The target was a SiaC family regulatory phosphoprotein domain-containing protein from Marinoscillum.

Target sequence: MTVNQHSSRPYNLDSLSLMVSHFGTRVIEPTPKTPFVCYDEFNQVLMVKGNSTNPDMQKFYHEILTDVKANLEETDQLTVSFYFQNINTSTAKVLFDFFKYLRSMRAVGKRIHVIWSAEADNEMMETGRDFAEIYDMDFHYLAA

Starting nanobody (numbered sequentially along the chain, not by an antibody scheme): EVQLVESGGGLVQAGGSLRLSCVASGIIYIFFGMAWYRQPPGNERDWVATIFFDRTKYADSVKGRFTVSRDNAKNTLYLQMNSLEPEDTATYYCWDLFFDIWGQGTLVTVSS

The two are predicted to dock like this:
């Protein structure tokens, strides 16, 4: 939350950091090459937004996805919302492995919802459709 | 296409109550971070309240009088406004952090 009374944007890093530090929600702040990530264990929602283009994105995602998988084993559903600006090969590899895992969880009765968002004219929308086709999953697509 | 639509505004006498709604079309699950802003006539938009998952924060001017909540099944964010004062007169907007989009606003007029 910003203290600037003329600001048209409510989002600022200080507001989110204070909420995370007080309430234990898993939030990873974005950088030019790594996305904003937020995982709400109670609601079983994982949200990812921005650039995912650092050389070792497997290392970046390792801890958060390990927690997501562990919690999904003990629950009955997960919603994942992706809004990538750009991804690289490292991220694509992470996503291939993650969607393979999610398909296996759906096969044992878990309710898996994948939301894939992209700008209307962005190639990222087709990337989402390719992932959905490869793993025979139904994504919910949003043009933002 | 993701869109936000506010409703529930109107004319109310001071001391009264209103509940505003913000429906997120195209989404069948909750948004993690949303906010209410208001724009008084002739002024800039002011922050009113934020909800982040199940946690809330309020501007000092509305604390104790306004309550934000949401209904995940309806993809709807609510602003319950009680003990309204004439200075609460404004167009109220909802904003989504994840998509960085605004609704078109709903007008609230509080008469003395």
């Amino acid at each position: 939350m910003t203290v600037n009374q003329h600001s048209s944007r409510p989002y600022n890093l200080d507001s989110l950091s204070l909420m995370v530090s007080h309430f234990g929600t898993r939030v990873i702040e974005p950088t030019p090459k790594t996305p904003f990530v937020c995982y709400d264990e109670f609601n079983q929602v994982l949200m990812v937004k921005g650039n995912s283009t650092n050389p070792d994105m497997q290392k970046f995602y390792h801890e958060i996805l390990t927690d997501v998988k562990a919690n999904l084993e003990e629950t009955d559903q997960l919603t994942v919302s992706f809004y990538f600006q750009n991804i690289n090969t490292s991220t694509a590899k992470v996503l291939f492995d993650f969607f393979k895992y999610l398909r296996s969880m759906r096969a044992v009765g878990k309710r898996i919802h994948v939301i894939w968002s992209a700008e209307a004219d962005n190639e990222m929308m087709e990337t989402g459709r390719d992932f959905a086709e490869i793993y025979d999953m139904d994504f919910h697509y949003l043009a933002a | 296409e993701v869109q936000l639509v506010e409703s529930g505004g109107g004319l109310v006498q001071a001391g009264g109550s209103l509940r505003l709604s913000c429906v997120a079309s195209g989404i069948i699950y909750i948004f993690f971070g949303m906010a209410w802003y208001r724009q008084p006539p002739g002024n800039e938009r002011d922050w009113v309240a934020t909800i982040f998952f199940d946690r809330t924060k309020y501007a000092d001017s509305v604390k104790g009088r306004f309550t934000v909540s949401r209904d995940n099944a309806k993809n709807t964010l609510y602003l319950q406004m009680n003990s309204l004062e004439p200075e609460d007169t404004a167009t109220y907007y909802c904003w989504d952090l994840f998509f960085d989009i605004w609704g078109q606003g709903t007008l609230v007029t509080v008469s003395s």

All structures and changes in binding described here were computed, and none was measured.

I30S, in CDR1, left predicted binding about the same. I30 had rested against target V45, whereas the serine found no lasting partner. The binder repositioned, and its I27 and F53 lost touch with target L142 and T25, respectively. The contact made by I30 therefore seemed dispensable, and the starting design remained the current lead.

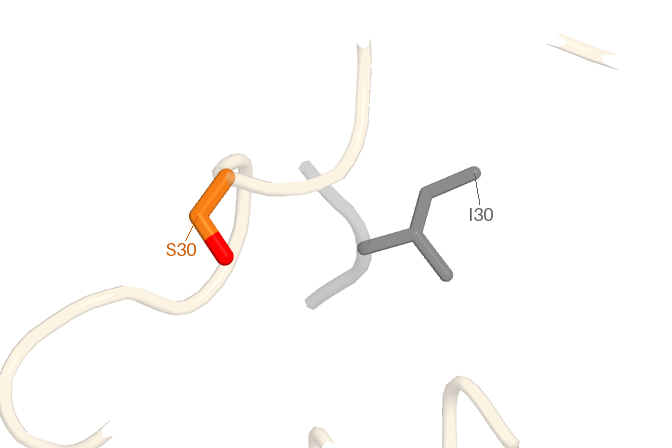
I30S with the old binder laid onto the new pose, the old side chain gray and the new one orange; target residues, blue in these close-ups, are too distant to be drawn here. These views use one predicted model apiece and draw its polar contacts as dashes; the text goes by what most predictions agree on, which may be fewer bonds.

G33P, also in CDR1, gave a better predicted binder. The glycine had made no consistent contact, but the proline sat against target V20, in a helix, and M47, in a strand. The binder settled differently: its F31 reached target V45 and T79, and its V2 formed a backbone-to-backbone hydrogen bond with target A143. In exchange, binder V2 and I27 left target L142, and binder F32 left target F36. Proline adds nonpolar surface and restricts the backbone, and either could have helped. This mutant became the current lead.

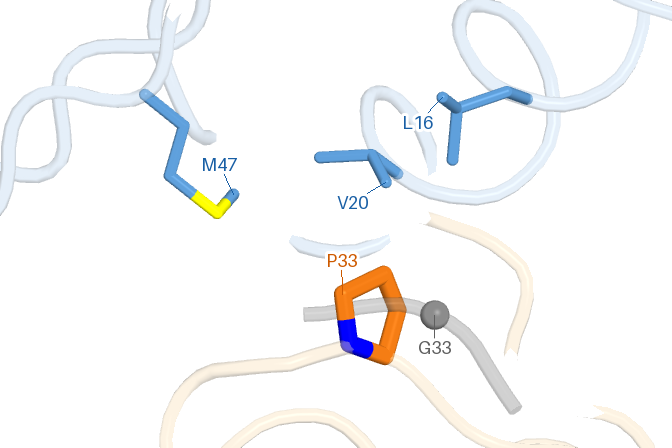
G33P with target L16, V20 and M47.

With F99W, in CDR3, computed binding went down. F99 had lain against target Y83, S117, L142 and A144. The tryptophan picked up target A143 but lost Y83, and neighboring binder F98 lost target V48. The larger ring may have fitted this stretch of sheet less well, disturbing the residue beside it.

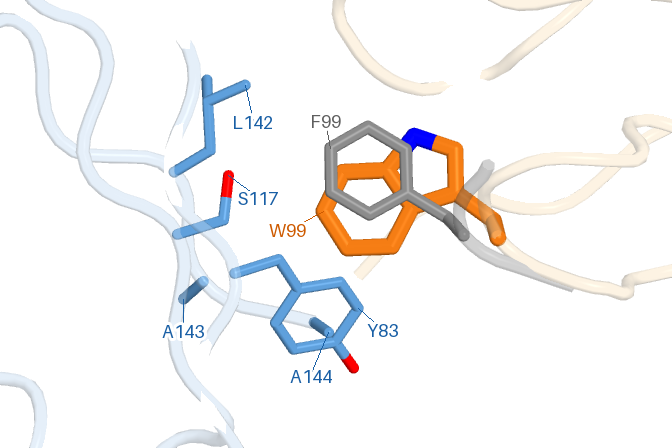
F99W with target Y83, S117, L142, A143 and A144.

The CDR2 mutant R55N was predicted to bind worse. R55 had formed a salt bridge with target D40, lain along target F23 and hydrogen-bonded to the F23 backbone. The short, neutral asparagine kept only the packing with F23. Binder F53 gained target D40, while binder F32 lost target L142 and binder T50 lost target F23. Removing the arginine's charge and reach was the likely cost.

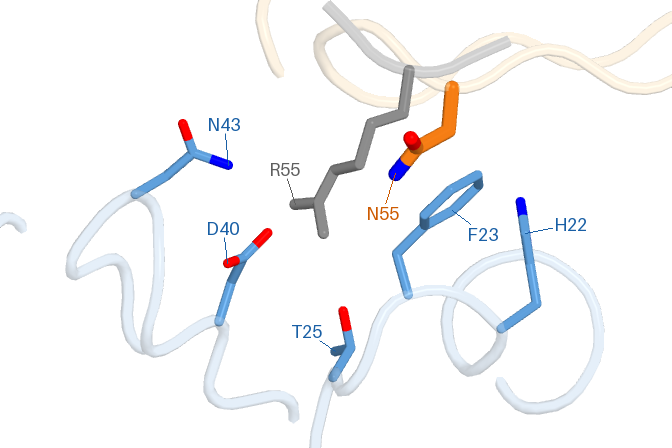
R55N with target H22, F23, T25, D40 and N43.

F52Y, in CDR2, was predicted to be tolerated, with no clear change in binding. F52 had nestled among target V20, F23, C38 and M47. The tyrosine kept F23, traded the others for T25 and made a hydrogen bond to target D40. Elsewhere, binder Y29 gained target L142 and binder F98 lost target V48. The new polar bond may have roughly offset the lost nonpolar contacts, and the current lead kept its phenylalanine.

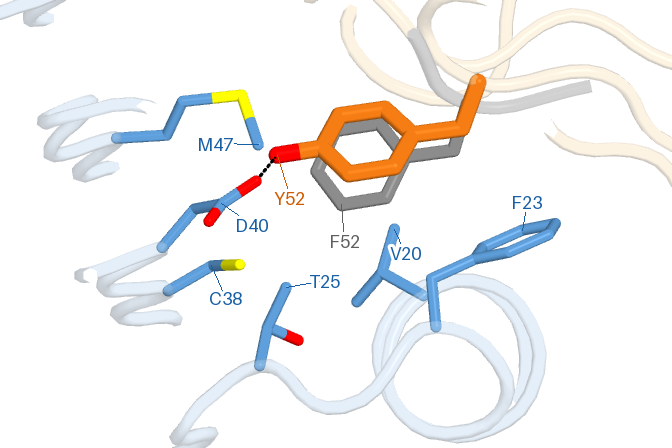
F52Y with target V20, F23, T25, C38, D40 and M47.

P33E was predicted to be severely damaging. The proline had touched target V20 and M47, but with glutamate the binder could not be placed reliably, so no new contacts could be assigned. A charge in such greasy surroundings would plausibly be hard to accommodate, and the proline's hold on the backbone was gone too.

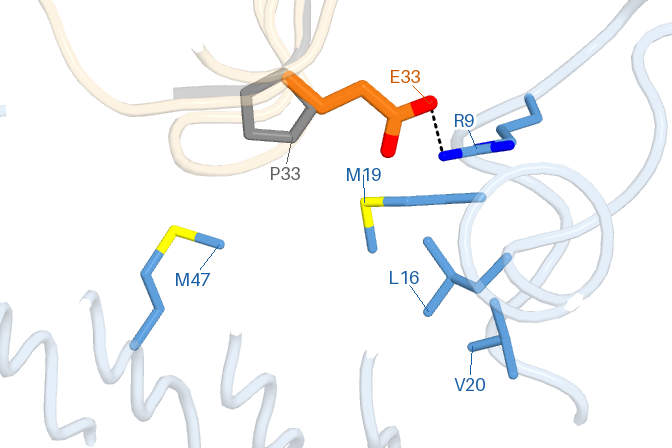
P33E with target R9, L16, M19, V20 and M47.

Predicted binding was weaker with F98L, in CDR3. F98 had covered target M47, V48, K49 and Y83, with a backbone hydrogen bond to K49. The leucine only grazed target K49, S81, Y83, S117 and L142. Binder L97 gained a backbone hydrogen bond to target K49 but left target M19, and the bond between binder V2 and target A143 disappeared, among other changes. The broad aromatic ring seemed to cover this face of the sheet in a way that leucine could not.

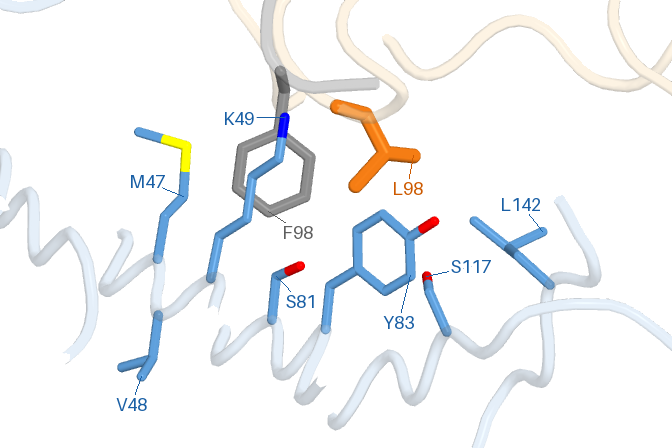
F98L with target M47, V48, K49, S81, Y83, S117 and L142.

Y29L, in CDR1, made a poorer predicted binder. Neither the tyrosine nor the leucine held a consistent contact with the target, so direct contacts did not explain the result. Further away, binder V2 lost its backbone hydrogen bond with target A143, and binder L97 gained one to target S15.

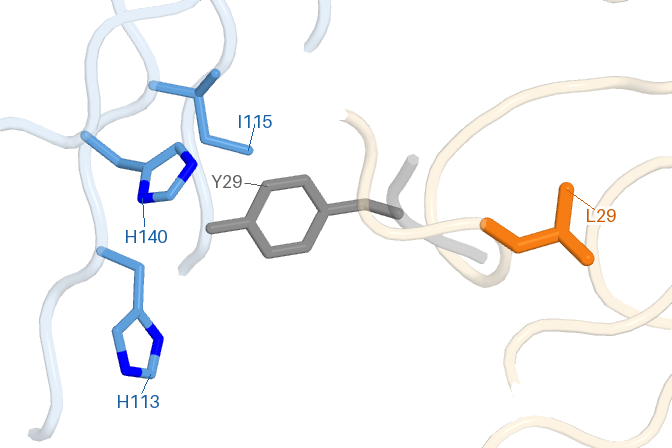
Y29L with target H113, I115 and H140.

Computed binding fell with R55Y. The tyrosine lay against target M19 and F23 but replaced neither the arginine's salt bridge with target D40 nor its hydrogen bond to the F23 backbone. As the binder moved, its P33 and K57 gained target L16 and M19, respectively, while its T50 and F52 left target F23 and its L97 left M19. Together with R55N, this suggested that the arginine's polar bonds mattered more than simply touching F23.

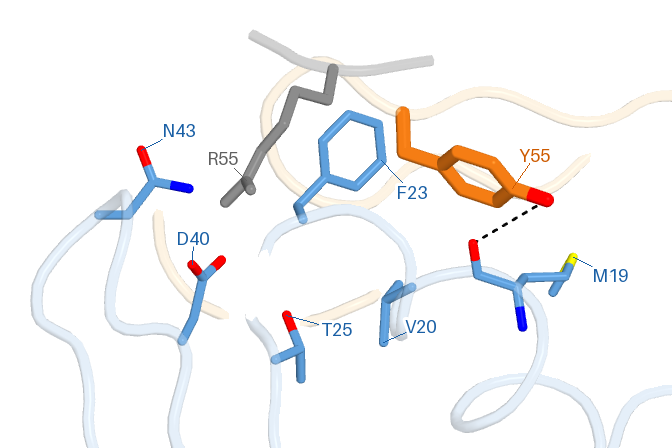
R55Y with target M19, V20, F23, T25, D40 and N43.

F99L was predicted to bind much better. The leucine kept the phenylalanine's contacts with target L142 and A144 and gave up Y83 and S117. The binder adjusted its seating, bringing its E1 to target A120, its Y29 to target L142 and its P33 to target L16. Because residue 99 itself touched less of the target, the gain probably came from a compact side chain letting the rest of the interface fit better. The current lead now carried G33P+F99L.

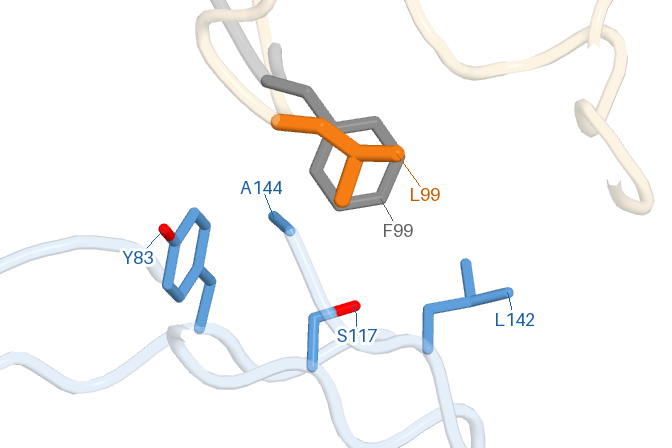
F99L with target Y83, S117, L142 and A144.

L99M lowered computed binding. The methionine retained target L142 and A144 and added S117, but binder Y29 lost a hydrogen bond to target H140, binder Y37 lost target L13, and the salt bridge from binder R55 to target D40 broke. The longer, more flexible side chain may have unsettled the arrangement that leucine allowed.

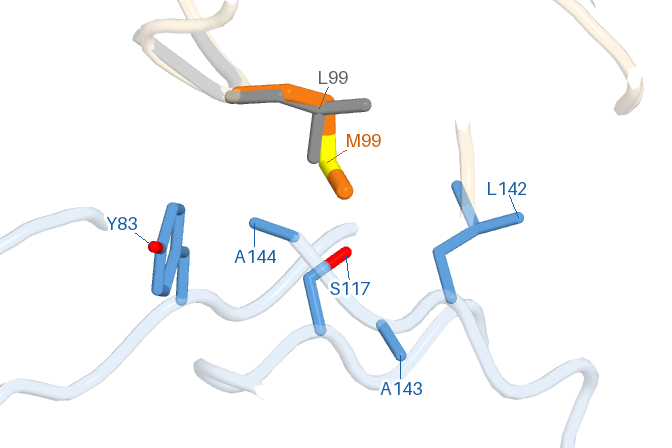
L99M with target Y83, S117, L142, A143 and A144.

Y29I gave a far poorer predicted binder. In the current lead, Y29 lay against target I115 and L142 and hydrogen-bonded to H140, whereas the isoleucine had no persistent contact. The binder tilted into a new position, its F31 leaving target V45 and M47 and its E1 leaving target A120. New contacts from binder P33, Y37 and W47 to target M47, L18 and H22, respectively, did not compensate. The tyrosine's reach and hydroxyl probably helped, although Y29L had been unfavorable even when Y29 had no regular partner, so the ring may also have supported the shape of CDR1.

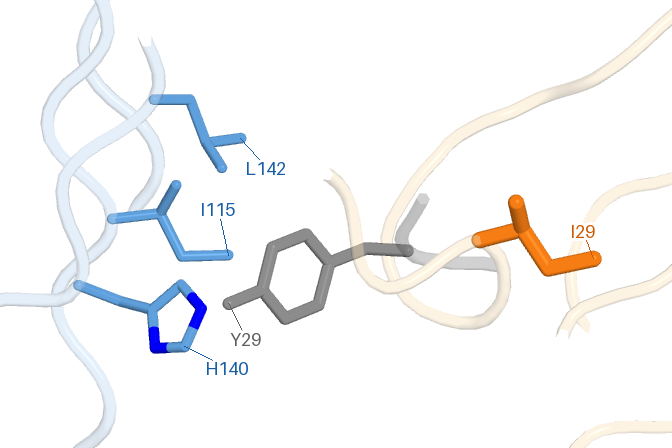
Y29I with target I115, H140 and L142.

The P33S mutant was predicted to bind worse. The proline had been touching target L16, and the serine met M19 instead. In the altered pose, binder Y29 lost target I115, L142 and its hydrogen bond to H140, while binder F32, W47 and F52 gained target V45, H22 and M19, respectively. Since glycine, glutamate and serine had all fared worse than proline, its rigid, nonpolar ring seemed to help position CDR1.

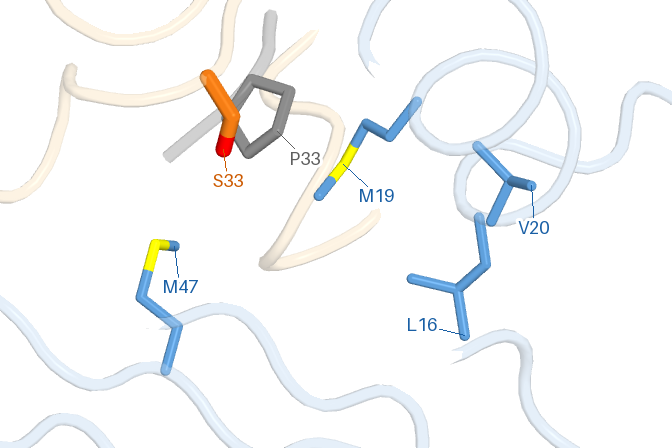
P33S with target L16, M19, V20 and M47.

For L99I, predicted binding was weaker. The isoleucine kept target A144 but exchanged L142 for Y83. The binder shifted, its F31 losing target M47 and S81 and its P33 moving from target L16 to M47; its F32 and F52 gained target I115 and D40, respectively. Leucine and isoleucine are the same size, so shape probably mattered here, with branching next to the backbone fitting less well.

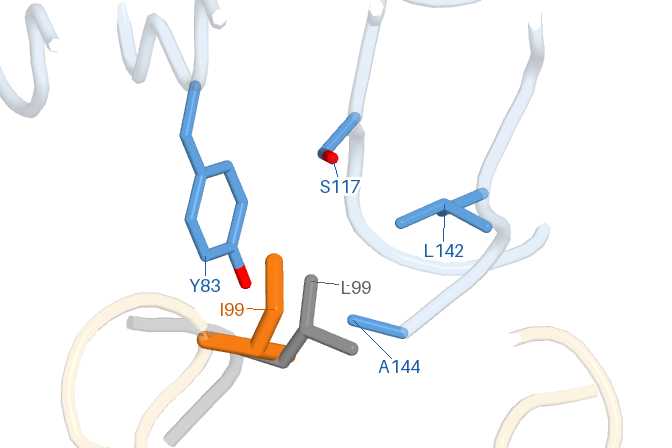
L99I with target Y83, S117, L142 and A144.

F31N, in CDR1, was predicted to be damaging. F31 had spread across target V45, M47, T79, S81 and I115, a largely nonpolar patch of sheet, and the small, polar asparagine held on to none of it. The binder reoriented, with gains that included its F32 and P33 reaching target M47, but its Y29 lost target H140 and L142 and its P33 lost target L16. The phenyl ring appeared to anchor the loop.

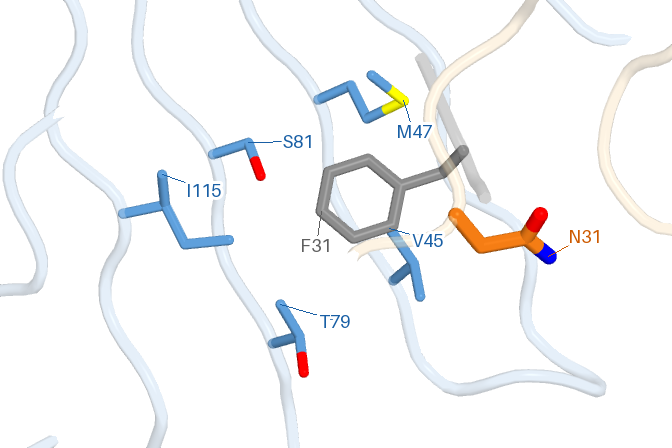
F31N with target V45, M47, T79, S81 and I115.

Computed binding went down with F31W. Of the phenylalanine's partners, the tryptophan kept only target T79 and I115. Binder Y29 also lost its hydrogen bond to target H140, and binder L99 lost target L142. The larger ring was probably too bulky to settle into the same patch.

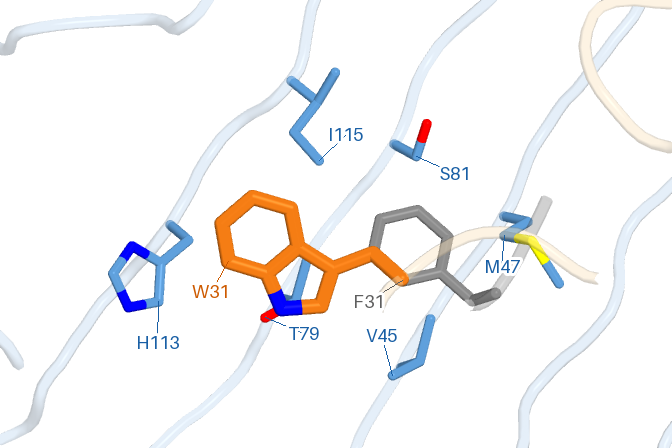
F31W with target V45, M47, T79, S81, H113 and I115.

F31Y was a poorer predicted binder. The tyrosine touched only target T79, having lost V45, M47, S81 and I115, while binder F52 lost target M47 and binder I101 lost target A144. The added hydroxyl may have found neither room nor a partner there. Taken with F31N and F31W, this pointed to a site matched to both the size and the nonpolar character of phenylalanine.

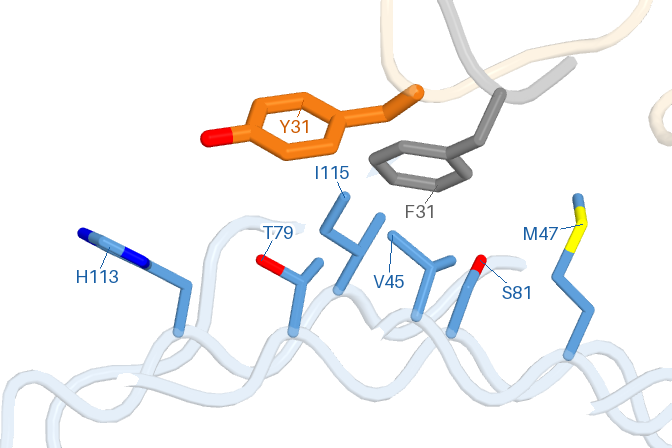
F31Y with target V45, M47, T79, S81, H113 and I115.

With L99D, predicted binding was far weaker. The leucine had rested against target L142 and A144, but the aspartate mutant yielded no trustworthy model of the complex, so its contacts were unknown. Placing a carboxylate against these nonpolar side chains would be expected to cost hydration with little in return.

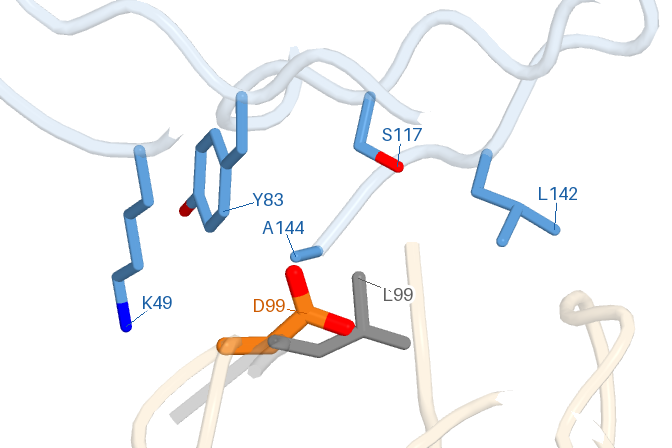
L99D laid onto the pose of the current lead, with target K49, Y83, S117, L142 and A144.

The best design overall was G33P+F99L, which was predicted to bind far better than the starting nanobody and had a confidently modelled interface.

Final sequence: EVQLVESGGGLVQAGGSLRLSCVASGIIYIFFPMAWYRQPPGNERDWVATIFFDRTKYADSVKGRFTVSRDNAKNTLYLQMNSLEPEDTATYYCWDLFLDIWGQGTLVTVSS

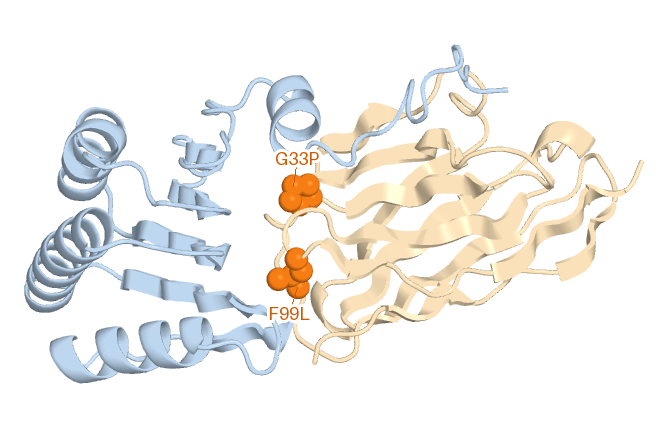
The whole final complex, with the target pale blue, the binder pale orange and the side chains changed by G33P+F99L as orange spheres.

The predictions favored a binder that covered the target's sheet and adjoining helix with closely fitted nonpolar side chains, supported by polar bonds. On the sheet, they favored phenylalanine at binder position 31, over target V45, M47, T79, S81 and I115, and at position 98, over target M47, V48, K49, S81 and Y83. Binder position 99, against target L142 and A144, did best with leucine, and position 29 with a tyrosine that could reach target I115, L142 and H140. Toward the helix, proline was preferred at binder position 33, beside target L16, and arginine at 55, linking target D40 and the F23 backbone. Binder position 52 accepted either phenylalanine or tyrosine next to target F23, and position 30 accepted serine in the starting design. Backbone hydrogen bonds from binder V2 to target A143, and from binder L97 and F98 to target K49, were also part of the final model, though their worth was not tested separately.

Above all, the predictions argued against acidic residues at binder positions 33 and 99 and against replacing Y29 with an aliphatic side chain, particularly isoleucine. They also disfavored extra bulk at 31 or 99, a polar group at 31, loss of the ring at 98 and loss of the arginine at 55. Even similar nonpolar residues were not interchangeable at 99, and a substitution was best judged by how the whole modelled interface settled around it.